# A helical minibinder against the sheet of a clostridial UPF0237 protein

A phenylalanine stood out from the β-sheet of the target, UPF0237 protein T472_0207140 from Clostridia, on a face lined with isoleucines and threonines and bordered by charged residues. Every outcome here came from a prediction, not a measured affinity, and the structures were computed too.

Target sequence: MKAFITVIGKDRVGIIHGITSVLKDCNVNVLDIIQTRVESYFTMIMFVDLEGMSTDYKVLKSSLDDAGDKLGVTVKIQHEDVFNSMHKL

Starting binder, 89 residues: SVLRRLLKRFLRIIRKAKKTLSPKEQMVKIMISLAELLPEVYEELVKAEGEEKKRIAKAFRRGMRIQRNLNNMSVDEIEKAIEELVKQQ

Folding the sequences together gives this model.
Amino acid sequence: MKAFITVIGKDRVGIIHGITSVLKDCNVNVLDIIQTRVESYFTMIMFVDLEGMSTDYKVLKSSLDDAGDKLGVTVKIQHEDVFNSMHKL
Amino acid sequence: SVLRRLLKRFLRIIRKAKKTLSPKEQMVKIMISLAELLPEVYEELVKAEGEEKKRIAKAFRRGMRIQRNLNNMSVDEIEKAIEELVKQQ
């Protein structure tokens, strides 16, 4: 069970720490990370493993959104299992 | 194809940036736009099956590689790589 996370916004101290702290608290492992900065803008793209996740997906998503709001960056998360769960409704 | 349409949209963004922005601004626009594109390509990859999935996976890996190496590529090199991807769709 894997997910794709993107972080986009103005570069500032603490973006990587703030986002990865949420992942750690939810017991989410990072499988791959690409961080790119051009001028004053920051992007980070992460592929993550949700297999050992200690919360449900909605808590993870809201925690990432809250961290993004505090850091002034946009955070999006997408994964196959959320899509499949919606089809079973 | 949805992937072909996404790649053409990104190609138009690159071309417009070359005509209207300074070199530094061009690279910022490309970095952000590619970071926004990659989640959409990933969503198509998750939905796809068979040979389509293999084709989308190839495009996705190429896009991730471009994002990883962005600061070592020219705008012209990025444009040509995306043109090649469009032709493969």

The binder laid helices 2 and 3 across the sheet. At one end, its V28, M31 and I32 gathered around target Y41. Binder L38, P39, Y42, F60 and M64 surrounded the phenylalanine, F4, while binder R68 formed a salt bridge with target D32. Each mutant was made from and compared with the template, meaning the best design up to that point.

## The rim of the interface

The mutant P39→R/V46→H/K47→F ranked about level with the starting design. On helix 2, R39 kept proline's contacts with target F4 and T6 but brought a positive charge near target K76. H46 still lay against target E80, whereas F47 gave up lysine's contact with target F83. None of these swaps was kept.

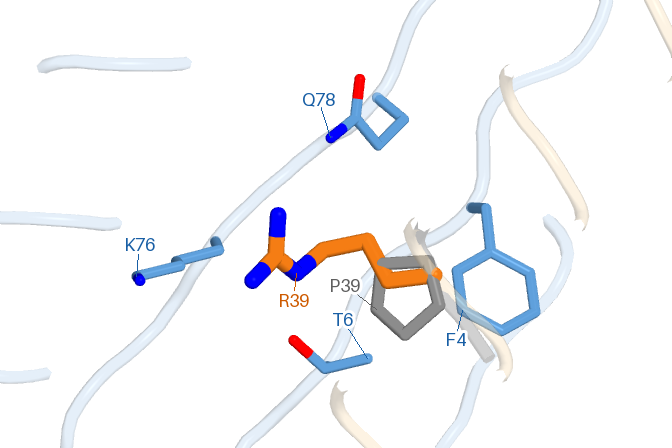
P39→R beside target F4, T6, K76 and Q78, with the old side chain gray, the new one orange and target residues blue. Dashes in these pictures mark polar contacts in a single prediction; the text follows the consensus of the predictions, so the two can differ.

K53→R left computed binding essentially unchanged and was set aside. The swap preserved the charge at this helix 3 position, and neither side chain made a lasting contact with the target.

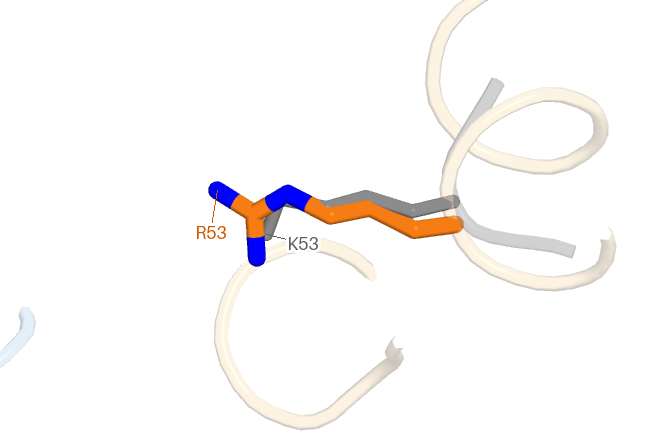
K53→R, with no target residue near enough to be drawn.

With L38→R/Y42→F/E43→M, computed binding fell steeply, and the binder could no longer be placed reliably. Binder L38 and Y42 had both rested on target F4, while E43 only grazed target Q78. A charge beside the aromatic ring was a plausible cause, but the swaps were not tested separately.

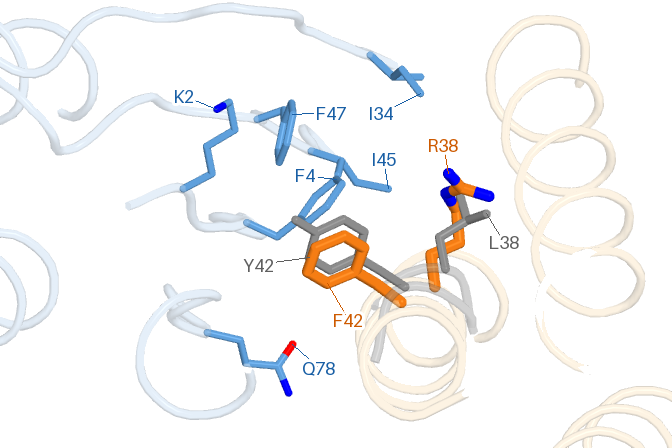
Y42→F and L38→R with target K2, F4, I34, I45, F47 and Q78.

R68→W was a far poorer predicted binder. Tryptophan on helix 3 still covered target I34 but could not replace arginine's salt bridge to target D32. Binder M64 also left target F4, suggesting that the bulky ring disturbed the seating of the helix.

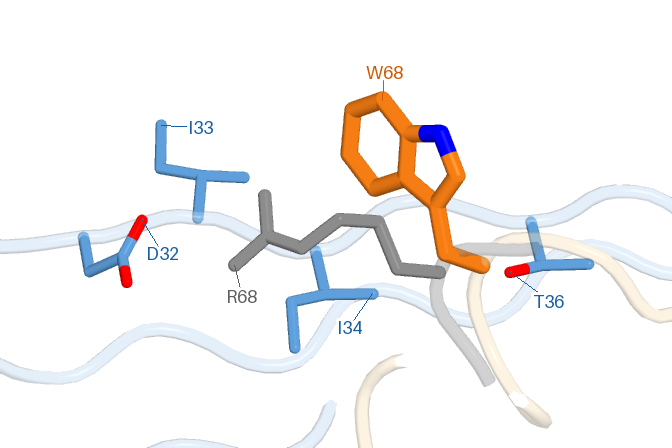
R68→W with target D32, I33, I34 and T36.

E36→N made no real difference to the ranking and was not adopted. Glutamate had only brushed target I8, and asparagine brushed I8 and K76, so this helix 2 position seemed to contribute little either way.

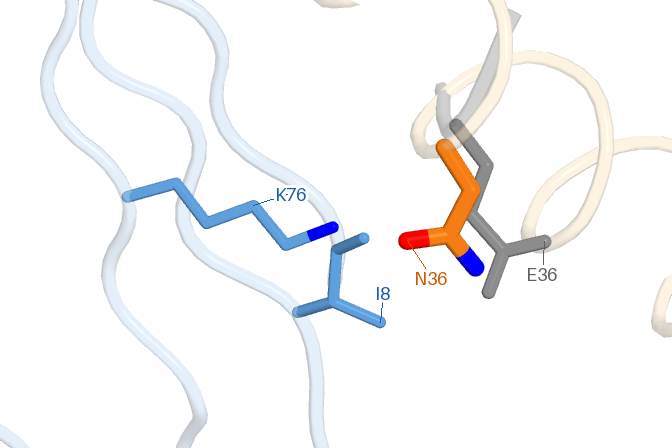
E36→N near target I8 and K76.

## Helix 2 beside target Q78 and E80

V46→L was expected to be a stronger binder and became the template. Leucine lay against target E80, as valine had, and binder E43 now settled onto target Q78. Leucine reaches farther and suits a helix better than β-branched valine, which may have improved the fit of this end of helix 2.

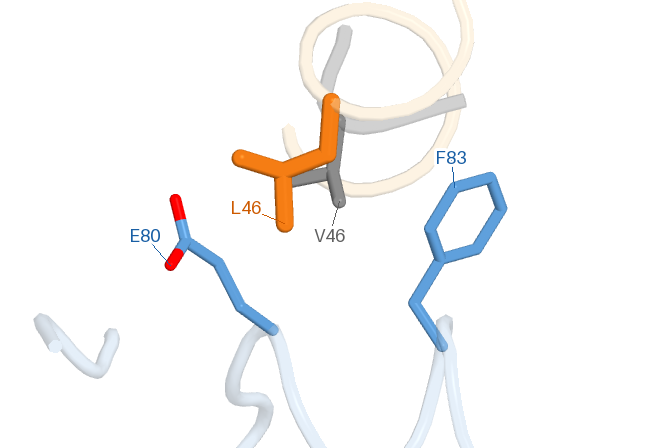
V46→L with target E80 and F83.

Computed binding held steady with E43→D. The shorter acid hydrogen-bonded to target Q78 where glutamate had simply leaned on it, and binder P39 gained a backbone hydrogen bond to Q78 and a contact with target K76. These additions brought no evident benefit, and E43 stayed.

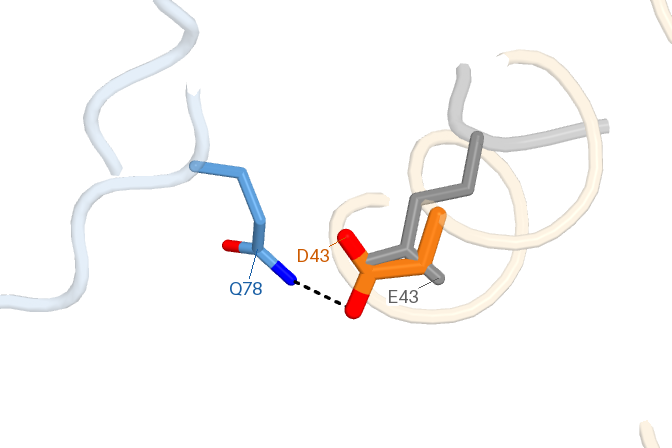
E43→D beside target Q78.

## Along the strand from target D32 to V38

R68→A ranked worse. Both side chains touched target I34, and the salt bridge to target D32 was already absent from this template's model, so the contacts did not explain the decline. Arginine's length or general attraction to the acid may still have mattered.

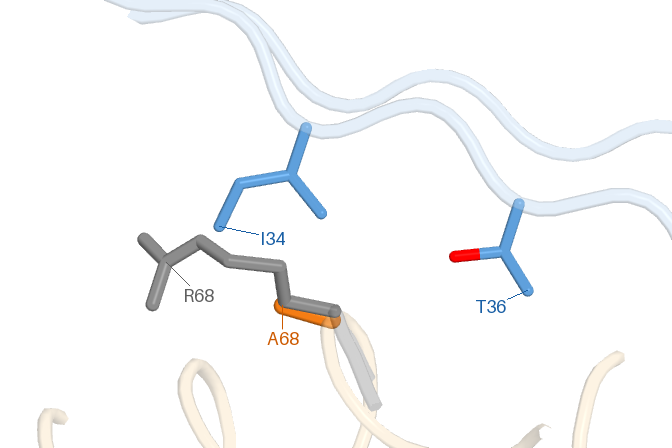
R68→A with target I34 and T36.

M31→Q sent computed binding sharply down. The helix 2 methionine had nestled among target T36, R37, V38, Y41 and T43. Glutamine kept V38 and T43, and made hydrogen bonds to T43 and the backbone of T36 and Y41. These apparently could not make up for the lost nonpolar packing, perhaps because an amide must shed water to be buried.

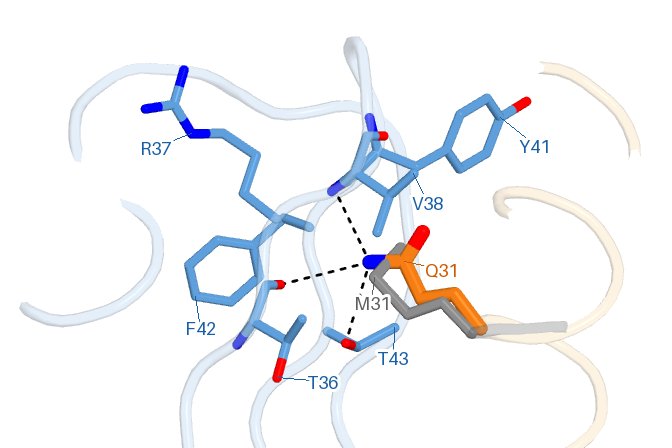
M31→Q among target T36, R37, V38, Y41, F42 and T43.

The mutant M31→S/E43→D/L46→I was expected to be a much weaker binder. Serine reached only target V38, D43 scarcely met target Q78, and I46 traded target E80 for a glancing touch on H79. Since E43→D alone had been neutral, suspicion fell on the other two swaps.

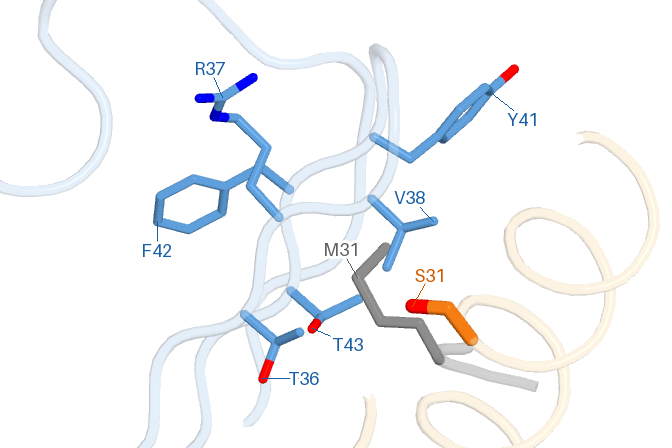
M31→S with target T36, R37, V38, Y41, F42 and T43.

M31→N/A35→L/Q67→V also ranked far worse. Asparagine touched target V38 and hydrogen-bonded to T43, but lacked methionine's reach. L35 lost alanine's contact with target I8 and extended to M44 and I45, while V67 could not keep glutamine's hydrogen bonds to target T36 and T43. Any of these could have contributed.

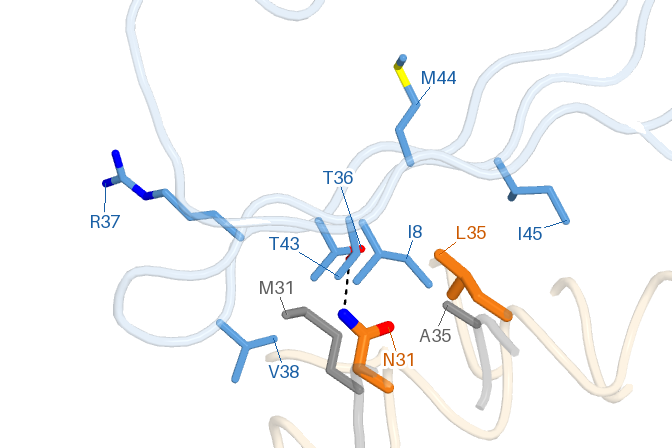
M31→N and A35→L with target I8, T36, V38, T43, M44 and I45.

## Around target F4 and Y41

Y42→I was a poorer predicted binder. The binder's tyrosine had spanned target F4 and F47, whereas isoleucine reached only F4, and binder E43 came away from target Q78. A compact aliphatic group seemed to be only a partial substitute for a broad ring on this aromatic patch.

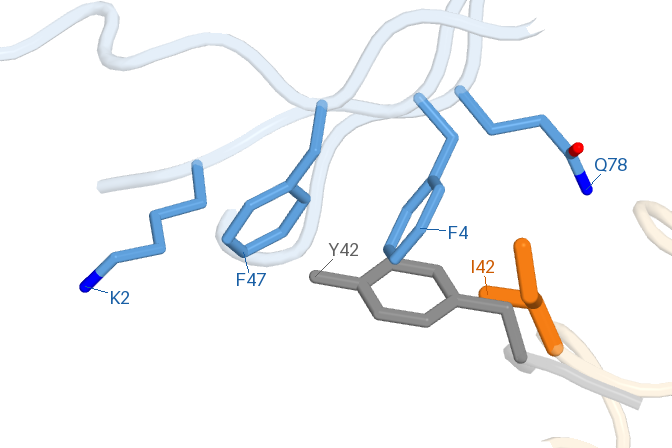
Y42→I with target K2, F4, F47 and Q78.

Computed binding dropped heavily with V28→K/K47→Q/F60→L. K28 held on to target Y41 but lost valine's contacts with V38 and E39. On helix 3, L60 no longer reached target F4 or F47, and binder M64 slipped off target F4 and I45. Binder position 47 had no stable partner before or after. With packing lost in two places, neither could be singled out.

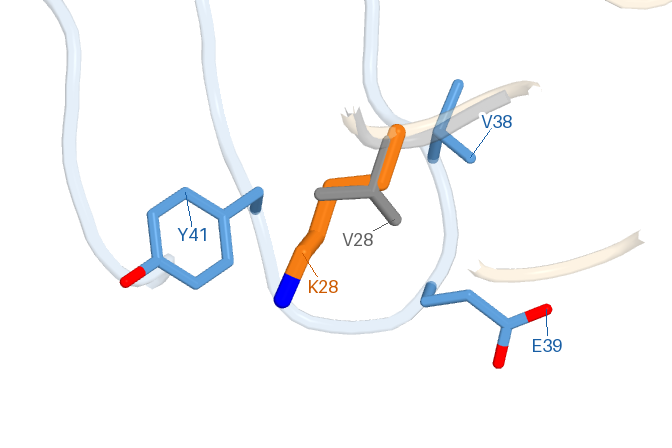
V28→K with target V38, E39 and Y41.

V28→Y ranked far below the template. Like lysine, tyrosine touched only target Y41, and binder N71 lost its hydrogen bond to the backbone of target R37. The turn at target V38 and E39 probably suited a compact side chain and left too little room for a long one.

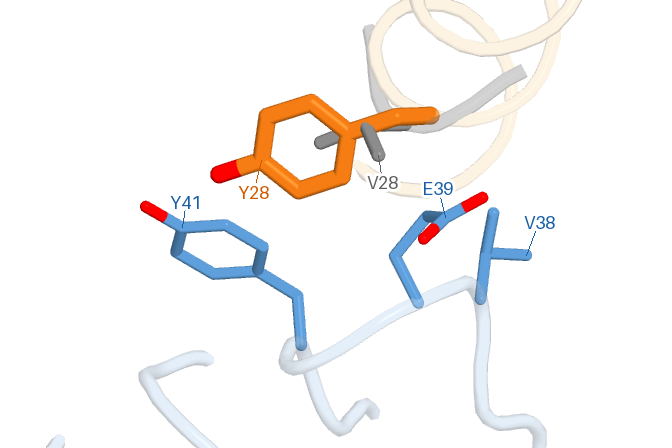
V28→Y with target V38, E39 and Y41.

M31→I/E43→Q/N71→H was a much poorer predicted binder, and no dependable model of the complex emerged. The swaps replaced the methionine lodged against the sheet, the glutamate on target Q78 and the asparagine bonded to target R37. Isoleucine is nonpolar but shorter and stiffer than methionine, though its share of the loss could not be separated.

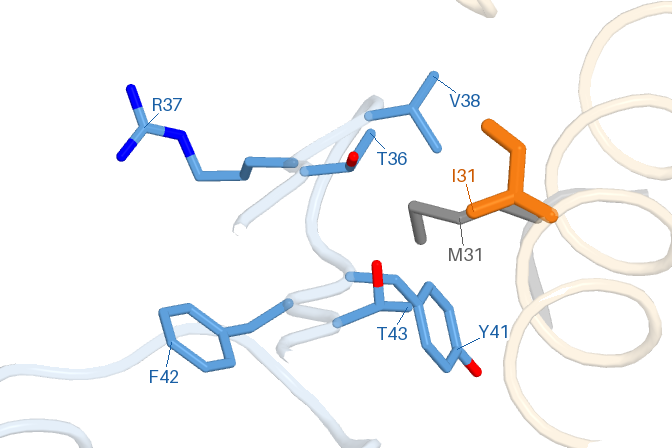
M31→I among target T36, R37, V38, Y41, F42 and T43.

On its own, M31→S lowered computed binding greatly. Of methionine's partners only target V38 remained, presumably leaving a gap beneath helix 2. This swap was therefore enough to produce a loss like that of the earlier triple mutant containing it.

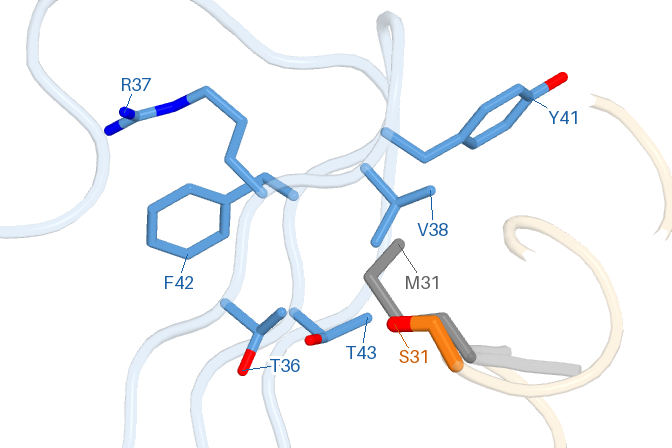
M31→S beside target T36, R37, V38, Y41, F42 and T43.

Y42→S was expected to be a far weaker binder. Serine lost target F47 and only skimmed F4, Q78 and V82. The order at binder position 42, tyrosine above isoleucine above serine, suggested that the amount of nonpolar surface covered was what mattered.

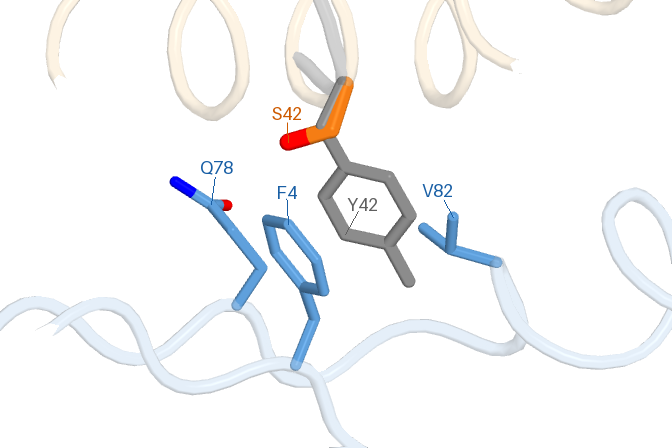
Y42→S with target F4, Q78 and V82, the old binder laid onto the new pose.

## The middle of helix 2 and its flanks

P39→A raised computed binding and joined L46 in the template. Alanine gave up proline's contacts with target F4 and T6, but its backbone hydrogen-bonded to target Q78, which binder Y42 now also touched. That bond had appeared in neutral and poorer mutants too, so it was unlikely to be the whole reason. Removing a proline from mid-helix may have let helix 2 lie more comfortably.

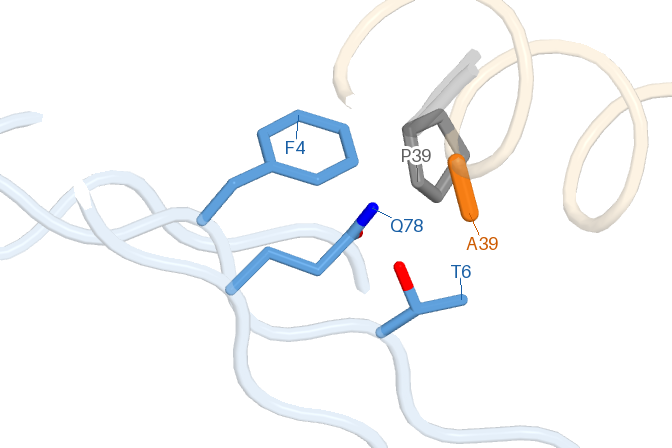
P39→A with target F4, T6 and Q78.

M27→R/L38→A/K53→R was a better predicted binder, and all three swaps were kept. R27 merely brushed target V38, as methionine had. A38 sat against target F4, which leucine only grazed in this template. R53 formed a new salt bridge with target E80, despite lying near the like charge of target K88. K53→R alone had been neutral in the starting design, so any benefit probably depended on the surrounding changes, and no single swap could be credited.

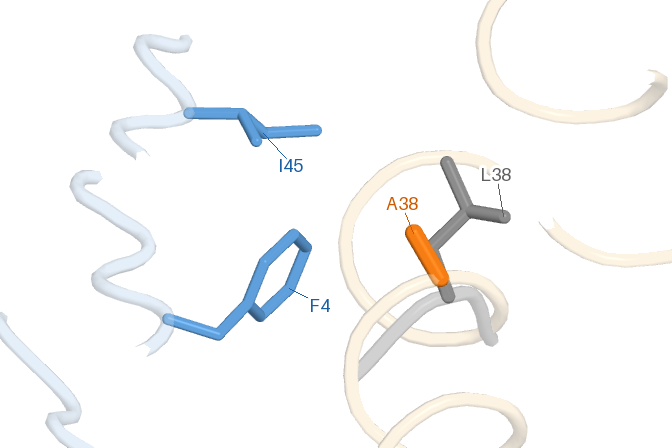
L38→A with target F4 and I45.

## The whole interface

The best design overall carried M27→R/L38→A/P39→A/V46→L/K53→R. It ranked far better than the start, and its interface was predicted with confidence.

Final sequence: SVLRRLLKRFLRIIRKAKKTLSPKEQRVKIMISLAELAAEVYEELLKAEGEERKRIAKAFRRGMRIQRNLNNMSVDEIEKAIEELVKQQ

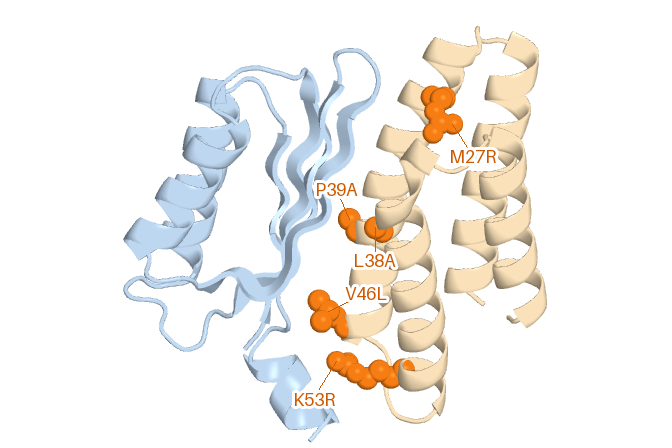
The final complex, with the target pale blue, the binder pale orange and side chains that differ from the start as orange spheres.

Against this target, the predictions favored two well-fitted nonpolar clusters. In the first, binder M31 stretched a long, flexible side chain across target T36, V38, Y41 and T43, with compact V28 at the turn and I32 and A35 over target I8. In the second, binder Y42, F60 and M64 enclosed target F4, the latter two also reaching target F47. The large ring at position 42 fared better than either smaller replacement.

Around these clusters, the predictions favored alanine over proline at binder position 39, leucine over valine at 46, and arginine at 68 facing target D32. Alanine at 38 and arginine at 53, opposite target E80, were supported only as part of a combination. The swaps to avoid were polar or short residues at 31, bulky ones at 28, small ones at 42, and tryptophan or alanine at 68. Added hydrogen bonds did not, by themselves, mark a better predicted binder.